# Fitting a helical minibinder to the glycine cleavage system H protein

The surface covered by this binder on the glycine cleavage system H protein is built from strands, loops and short helical stretches. It presents valines and a tyrosine among several acidic side chains. The binder, a 67-residue miniprotein, lay against it with two helices.

Target sequence: MKKYTKTHEWIDTDSGLVGITNHAQEELGDIVYVDLPEVGKEVKKGEVLLSIESVKAASDIYAPVSGKIVEVNSELDASPELVNEDAEGKGWLVKIEISNSDELNELLTEEEYKNFLESEGA

Starting binder sequence: SLEEEIRILEELLEITKSMIRAVIRRIIAGGAGEEEWEEYFERIKELSIINRAFKEMLQEVKEALAQ

Structure prediction before any mutation:
């Protein structure tokens, strides 16, 4: 299942795949470059995981949980628009080997994330 | 040496990333005709593919050093 951050990242708790929400890609606009990290990089929850550049803005993407990056979506080097087209599926960014599963309890469920978006006046 | 190769590849990655950002800034500042816009997007794609190649080479050298 997916868990969400208030900074608009999602993580699939079964697969460890991480990406940005459909809301985030709508706010960014046409994405032209994804600065994917190196495989093997270790991150802590809340650290900058990578950055995304669009025609409108650059955005830092934060690690939803602590772990080790074990895979990156290399299709995004040639086809960054996949993030716009299917942010929560084919537009995934990295796969994290989760080092602290208790951190998942700090994240929002899908329903909690929807409520969060409504409260922000998005 | 493998350590020297790592340093060179890391420098190349920073250079290509800097070039990509320069092209993005041209798109943002330009607002030029469609032909110029397509040329900039193609340039970003070319640089991104080169950057991926450097990242793959860097991973290979780091794995070799660890052995």
């Amino acid at each position: 299942m997916k868990k969400y951050t208030k900074t608009h990242e999602w993580i699939d708790t079964d697969s460890g795949l991480v990406g940005i929400t459909n809301h985030a890609q709508e706010e960014l606009g046409d994405i032209v470059y994804v600065d994917l990290p190196e495989v093997g990089k270790e991150v802590k929850k809340g650290e900058v995981l990578l950055s995304i550049e669009s025609v409108k803005a650059a955005s830092d993407i934060y690690a939803p949980v602590s772990g080790k990056i074990v895979e990156v979506n290399s299709e995004l080097d040639a086809s960054p628009e996949l993030v716009n087209e299917d942010a929560e599926g084919k537009g995934w960014l990295v796969k994290i080997e989760i080092s602290n599963s208790d951190e998942l309890n700090e994240l929002l469920t899908e329903e909690e994330y929807k409520n969060f978006l409504e409260s922000e006046g998005a | 040496s493998l350590e020297e190769e790592i340093r060179i590849l890391e420098e190349l990655l920073e250079i290509t990333k800097s070039m990509i950002r320069a092209v993005i800034r041209r798109i943002i500042a330009g607002g030029a005709g469609e032909e110029e816009w397509e040329e900039y997007f193609e340039r970003i794609k070319e640089l991104s593919i080169i950057n991926r190649a450097f990242k793959e080479m860097l991973q290979e050298v780091k794995e070799a050093l660890a052995q």

All structures and effects on binding described here came from computational prediction, not from laboratory experiments.

At the start, binder Ile20 rested on target Tyr33, while binder Ile24, Phe41 and Ile44 gathered around target Val32. The binder's Lys17, Arg21, Lys55 and Lys62 formed salt bridges with the target's acidic residues. Each step altered the incumbent, meaning the best design so far, and was judged against it.

## Beside target Glu53, Asp77 and Val55

Step 1 put histidine in place of Ile24 on the binder's first helix. It was predicted to be tolerated but brought no gain, so the incumbent stayed. Isoleucine had touched target Val32 and Glu53. Histidine left Val32, kept Glu53, reached target Ala57 and Ala58, and hydrogen-bonded to the backbone of target Ser54, while binder Ile28 also met Ala57. The new contacts may simply have offset the lost hydrophobic one.

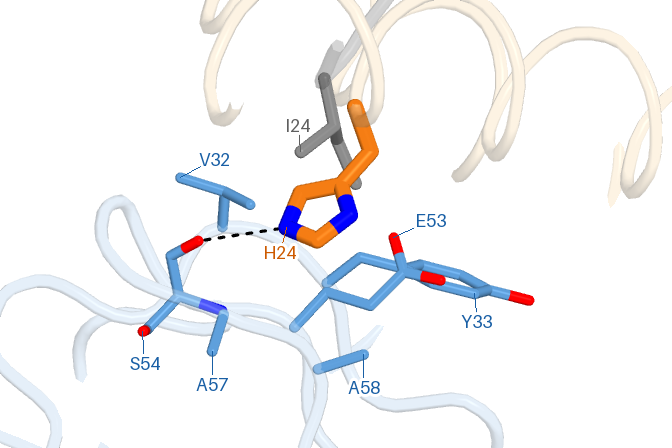
Histidine (orange) in place of binder Ile24 (gray), with target Val32, Glu53, Ser54, Ala57 and Ala58 in blue. Throughout, dashed lines are the polar contacts of just the one model drawn; the discussion ignores those that don't recur across predictions.

Step 2 combined histidine in place of Arg21 with methionine in place of Ile27. The modelled interaction got stronger, and both were carried forward. At position 21, a salt bridge with target Glu53 became a hydrogen bond. Ile27 had only grazed target Val55, whereas the longer, more flexible methionine lay against target Val32. Because the substitutions came together, neither can be given the credit alone.

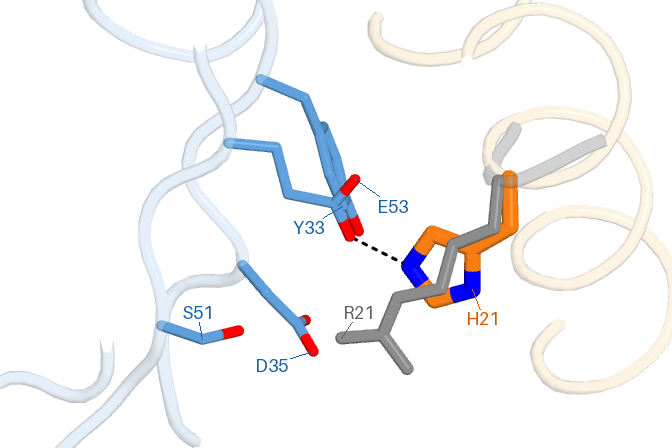
Histidine in place of binder Arg21, with target Tyr33, Asp35, Ser51 and Glu53.

In step 3, serine in place of Arg52 on the second helix left predicted binding about the same and was not adopted. Arginine had lain against target Ser74 and Asp77. Serine touched only Asp77 but added a hydrogen bond to it, apparently an even exchange.

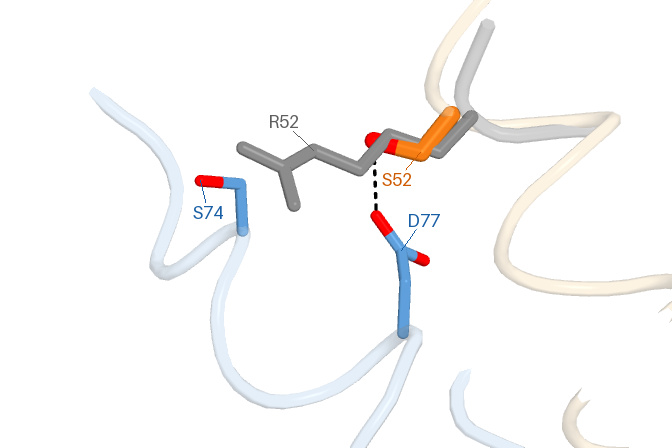
Serine in place of binder Arg52, with target Ser74 and Asp77.

Step 4, alanine in place of Ile28, was predicted to be advantageous and gave a new incumbent. Isoleucine had brushed target Ser54 and Val55, and alanine only just reached Val55. Binder Met27 also lost its contact with target Val32, so the contacts do not explain the gain. A small side chain may sit more easily beside this target loop, and alanine generally favors a helix more than isoleucine does.

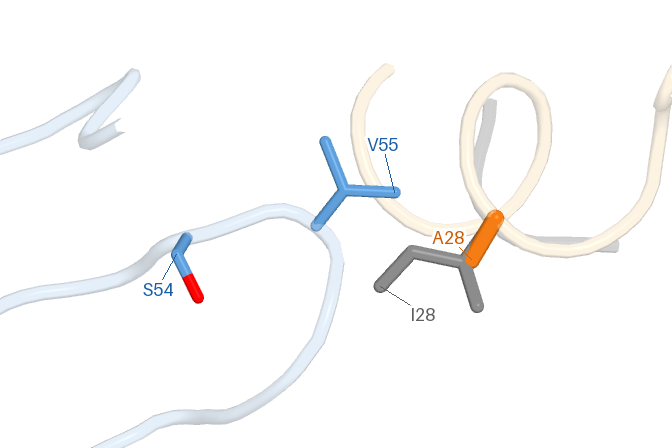
Alanine in place of binder Ile28, with target Ser54 and Val55.

## Facing target Tyr33 and Asp77

With leucine in place of Ile20, the design in step 5 was expected to be a weaker binder and was set aside. Both isomers rested on target Tyr33. Elsewhere, binder Met27 regained target Val32 and binder Asn51 hydrogen-bonded to Tyr33, but binder Lys45 lost a salt bridge with target Glu81 and binder Ile49 left target Ala78. A different branching pattern may have shifted the seating of both helices.

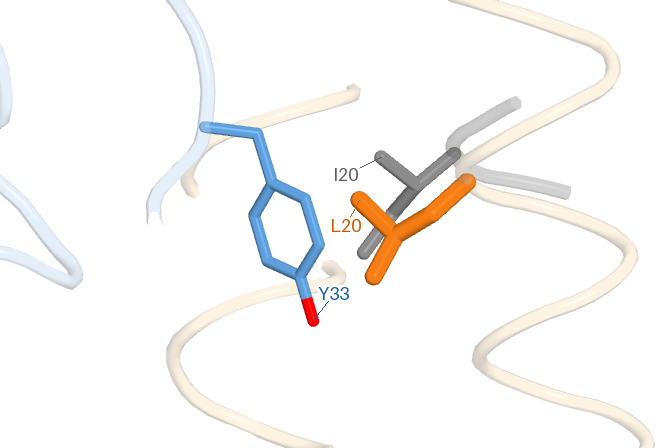
Leucine in place of binder Ile20, with target Tyr33.

Step 6 placed tyrosine in the binder in place of Arg52, which was predicted to weaken binding and was not kept. In this incumbent, arginine formed a salt bridge with target Asp77. Tyrosine lay against target Ser74 and Asp77 without a salt bridge or hydrogen bond, suggesting that contact alone served this carboxylate poorly.

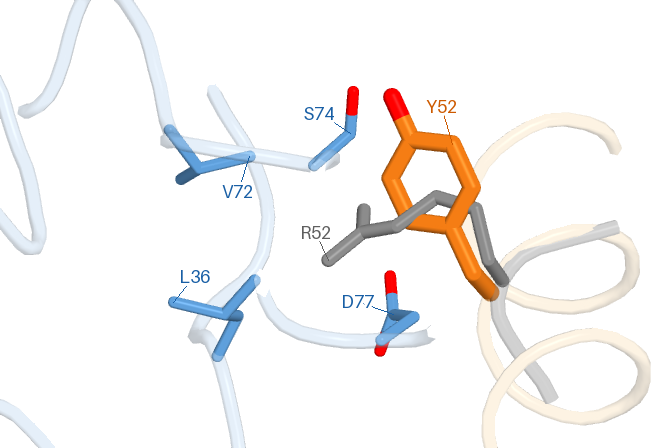
Tyrosine in place of binder Arg52, with target Leu36, Val72, Ser74 and Asp77.

Step 7 repeated serine in place of Arg52, now in the design carrying Ala28. It was predicted to be helpful and joined the incumbent. A hydrogen bond replaced the salt bridge to target Asp77, and that aspartate also gained a hydrogen bond from binder Ser48 and a contact with binder Ile49. The short side chain may have let its neighbors settle around the acid. As the comparison with step 3 suggests, a substitution's value can depend on the rest of the sequence.

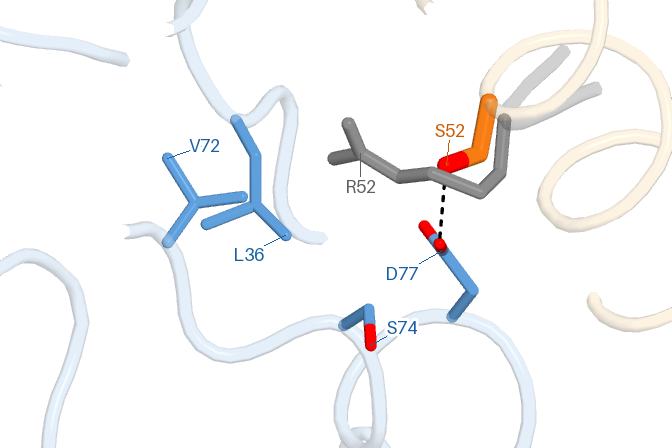
Serine in place of binder Arg52, with target Leu36, Val72, Ser74 and Asp77.

Valine in place of Ile20, in step 8, was predicted to be highly damaging and was rejected. Valine still touched target Tyr33, as binder Ile44 now did too. However, binder Lys45 left target Pro80, and target Asp77 lost the Ser48 hydrogen bond and the Ile49 contact. Removing a single carbon seems to have disturbed the fit as far away as the other helix.

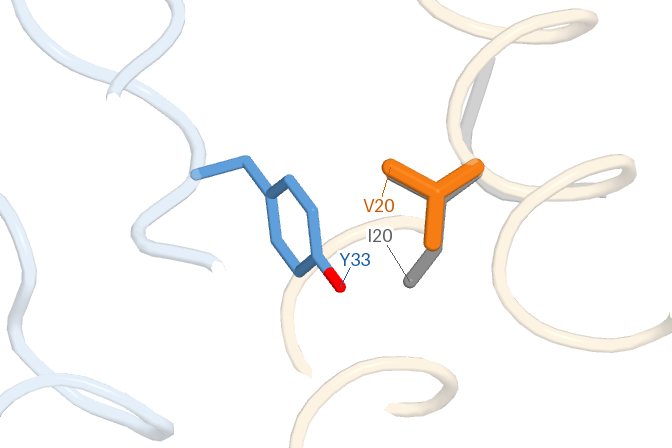
Valine in place of binder Ile20, with target Tyr33.

## In and around the center of the interface

Step 9 put isoleucine in place of Leu13. The result was expected to be a stronger binder and became the incumbent. Neither side chain made lasting contact with the target, but binder His21 came to rest against target Glu53 and binder Leu58 against target Glu38, while binder Ile49 left target Ala78. The benefit was presumably indirect, perhaps arising from how the binder's helices fitted together.

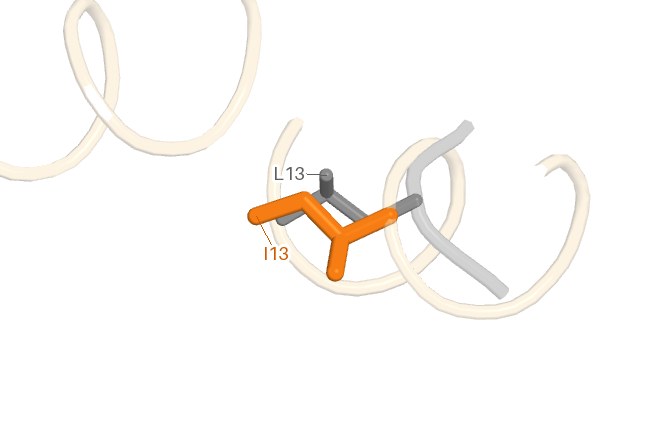
Isoleucine in place of binder Leu13, with no target residue near enough to be drawn.

In step 10, tyrosine in place of Ser48 made the modelled interaction far weaker, so serine stayed. Serine had fitted against target Tyr33 and Asp77 and hydrogen-bonded to the latter. The variant could not be placed reliably on the target, probably because that space could not hold an aromatic ring.

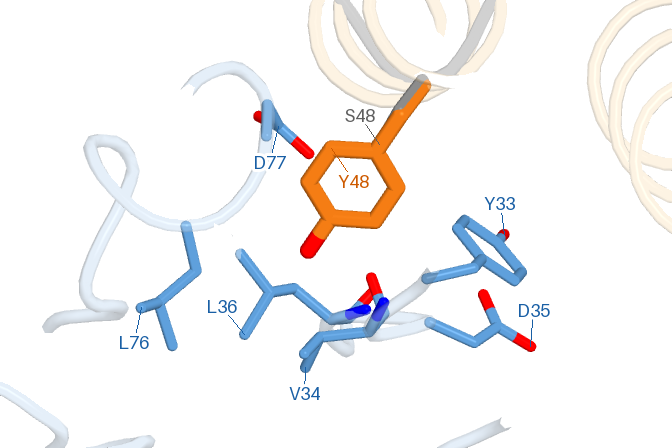
Tyrosine in place of binder Ser48, laid onto the earlier design's pose, with target Tyr33, Leu36, Leu76 and Asp77.

Leucine in place of Ile24, the substitution in step 11, was predicted to be harmful and was dropped. Isoleucine had spanned target Val32 and Glu53, but leucine touched only Glu53, and binder His21 no longer pressed against that glutamate. Histidine at position 24 had also given up Val32, but it made compensating contacts that leucine lacked, which may account for the difference.

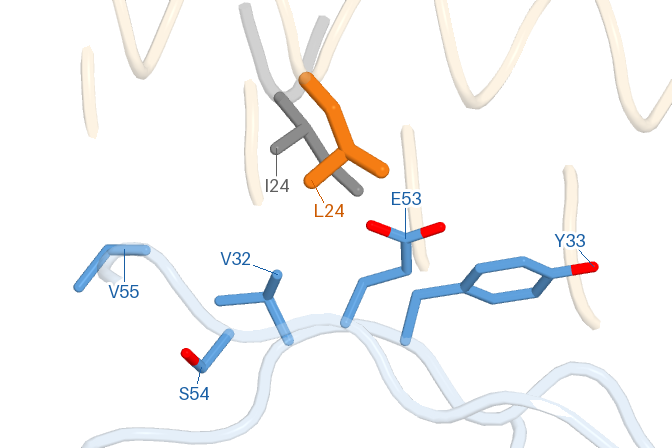
Leucine in place of binder Ile24, with target Val32, Tyr33, Glu53, Ser54 and Val55.

## Along the target loops at Val55 and Leu36

Step 12 introduced valine in place of Ala28. This was predicted to weaken binding greatly, and alanine remained. Either residue only skimmed target Val55, but the surroundings changed. Binder Phe41 left target Pro80 and met Val55, binder Met27 lost Val55, and binder His21 eased off target Glu53. Together with step 4, this suggests that side chains branched close to the backbone, as valine and isoleucine are, suited position 28 poorly.

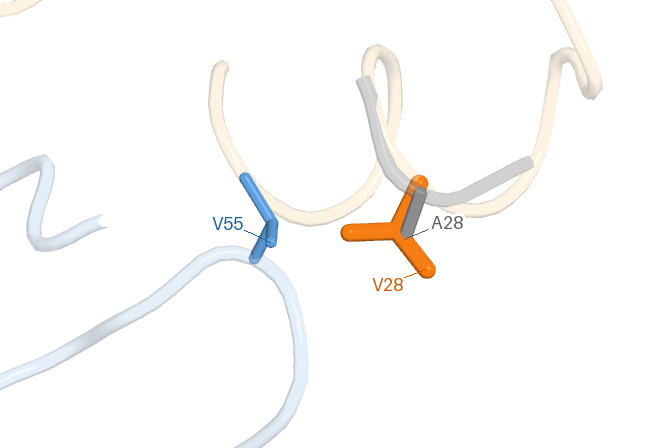
Valine in place of binder Ala28, with target Val55.

With aspartate in place of Lys55, step 13 gave what was expected to be a much weaker binder, and the incumbent stood. Lysine had formed a salt bridge with target Asp35, hydrogen-bonded to the backbone of target Leu36 and touched target Glu38. Aspartate maintained none of these, and binder Lys17, His21 and Ser48 each lost an interaction too, against one new contact between binder Ile49 and target Ala78. A short, negative side chain probably lacked the reach and was repelled by the two acids.

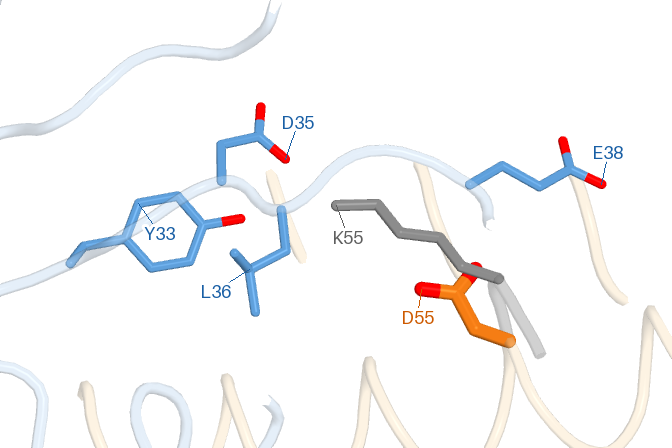
Aspartate in place of binder Lys55, with target Tyr33, Asp35, Leu36 and Glu38.

## Over the target strand at Val32 and Tyr33

Step 14, leucine in place of Phe41, was predicted to strengthen binding and was carried forward. Phenylalanine had touched target Val32 and Pro80, while leucine touched only Val32. The contacts alone do not account for the improvement, although a smaller hydrophobic side chain may have fitted the valine more comfortably.

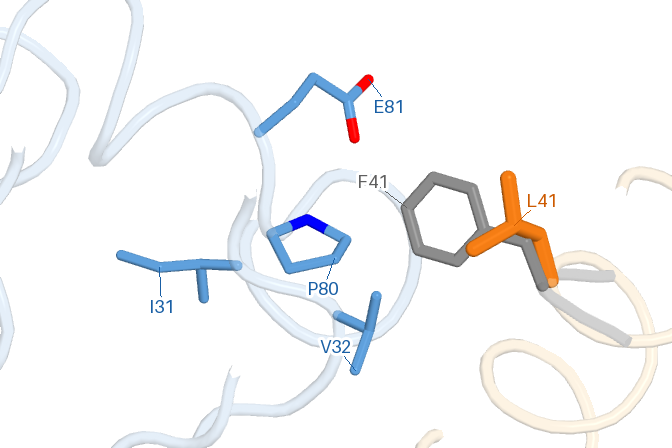
Leucine in place of binder Phe41, with target Ile31, Val32, Pro80 and Glu81.

Tryptophan in place of Ile44 followed in step 15. It was predicted to be severely damaging and was discarded. Isoleucine had sat on target Val32, whereas the variant had no dependable bound arrangement. The large double ring most likely could not fit between helix and strand.

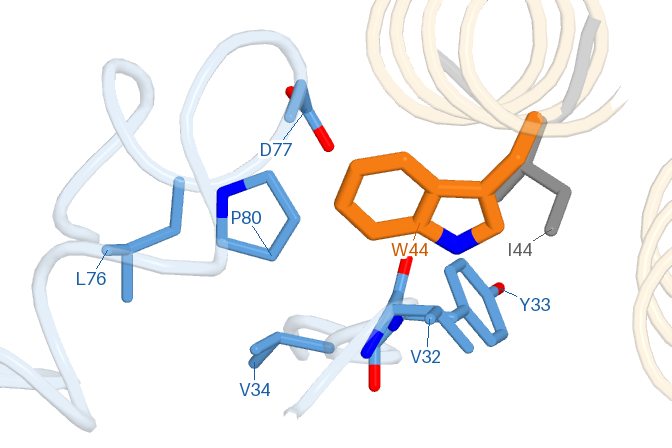
Tryptophan in place of binder Ile44, laid onto the earlier design's pose, with target Val32, Tyr33, Val34 and Pro80.

Step 16 put phenylalanine in place of Ile20, and the modelled interaction became much weaker, leaving the incumbent unchanged. Isoleucine had rested on target Tyr33, but with phenylalanine the placement of the whole binder was uncertain. Aromatic rings can pair well, but they need room and a suitable angle, which this position may not have offered.

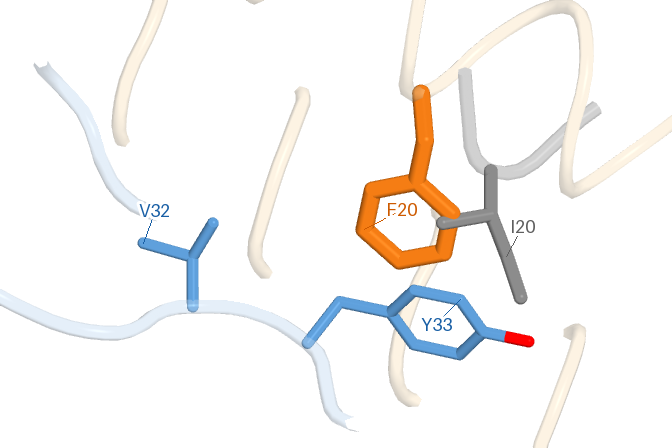
Phenylalanine in place of binder Ile20, laid onto the earlier design's pose, with target Val32 and Tyr33.

## From the target strand across to Asp77

Step 17 paired alanine in place of Leu41 with arginine in place of Ser52. The combination was predicted to be very harmful, and neither was kept. Alanine lost leucine's hold on target Val32. Arginine traded serine's hydrogen bond for a salt bridge with target Asp77, touched target Ser74 and hydrogen-bonded to the backbone of target Leu36. Binder Ile24 and Ile44 also met target Tyr33, and binder Lys45 met target Pro80. Lost hydrophobic cover at position 41 may have outweighed these additions, but arginine had also fared worse than serine in step 7, so the effects cannot be separated.

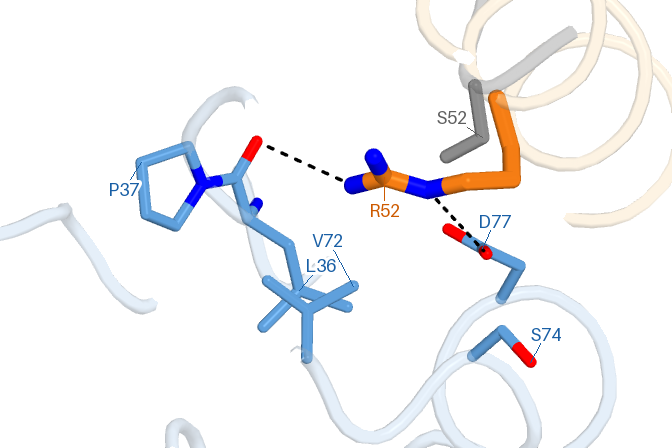
Arginine in place of binder Ser52, with target Leu36, Pro37, Val72, Ser74 and Asp77.

In step 18, glutamate in place of Ile20 was predicted to weaken binding sharply and was not adopted. Where isoleucine had covered target Tyr33, no trustworthy placement emerged for the variant. Burying a negative charge against that ring, on an already acidic surface, was probably costly.

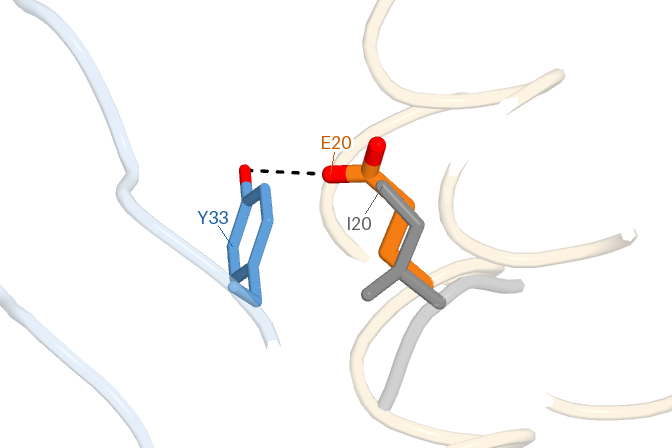
Glutamate in place of binder Ile20, laid onto the earlier design's pose, with target Tyr33.

Histidine in place of Ser52, in step 19, was predicted to be harmless but no better, so serine was retained. Histidine preserved a hydrogen bond to target Asp77 and also lay against that residue and target Ser74. Set beside the tyrosine result, this suggests that hydrogen bonding mattered more here than small size alone.

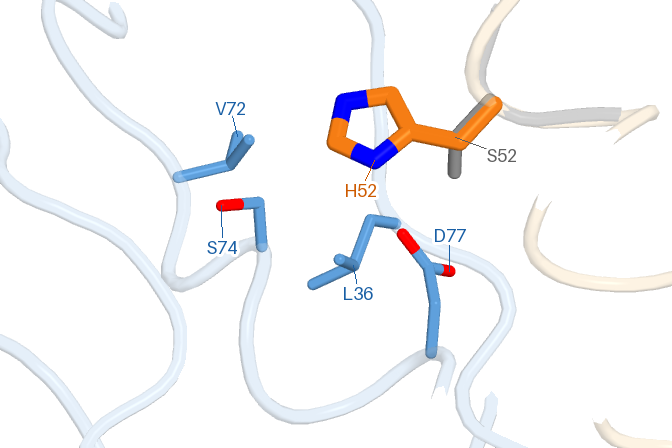
Histidine in place of binder Ser52, with target Leu36, Val72, Ser74 and Asp77.

## The interface as a whole

The best design overall was the incumbent from step 14, which differed from the start by carrying Ile13, His21, Met27, Ala28, Leu41 and Ser52. It was expected to be a far stronger binder than the starting design, and its interface was predicted with confidence.

Final binder sequence: SLEEEIRILEELIEITKSMIHAVIRRMAAGGAGEEEWEEYLERIKELSIINSAFKEMLQEVKEALAQ

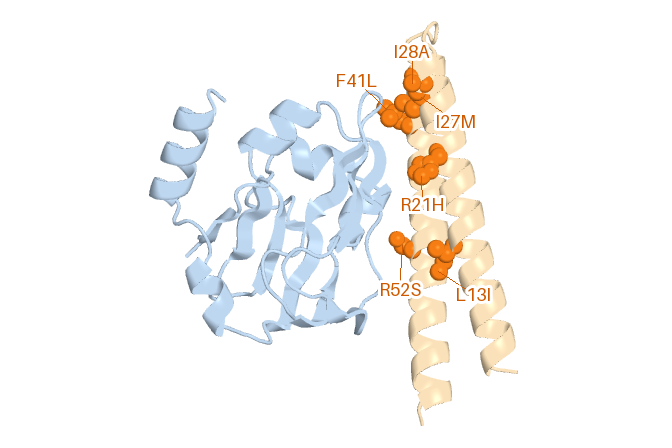
The whole final complex, with the target in pale blue, the binder in pale orange and the side chains that differ from the start as orange spheres.

The predictions favored a center of medium-sized aliphatic side chains: binder Ile20 on target Tyr33, and binder Ile24, Leu41 and Ile44 on target Val32. Shape appeared to matter as well as hydrophobicity, since isoleucine outperformed every alternative tried at position 20, and leucine could not stand in for it at position 24, although histidine was tolerated there.

Around that center, the predictions favored polar partners for the target's acids. Binder Ser48 and Ser52 hydrogen-bonded to target Asp77, with histidine an acceptable alternative at position 52. Binder Lys55 engaged target Asp35 and the adjoining backbone. Binder Lys17 and Lys62 paired with target Asp35 and Glu38, respectively, though neither lysine was varied. Binder His21 at target Glu53 and binder Met27 at target Val55 were supported only as a pair. Away from the main contacts, alanine was preferred at binder position 28 and isoleucine at position 13.

The choices the predictions argued against were large aromatic rings at binder positions 20, 44 and 48, tyrosine at 52, negative charge at 20 or 55, valine or isoleucine at 28, and alanine at 41 combined with arginine at 52.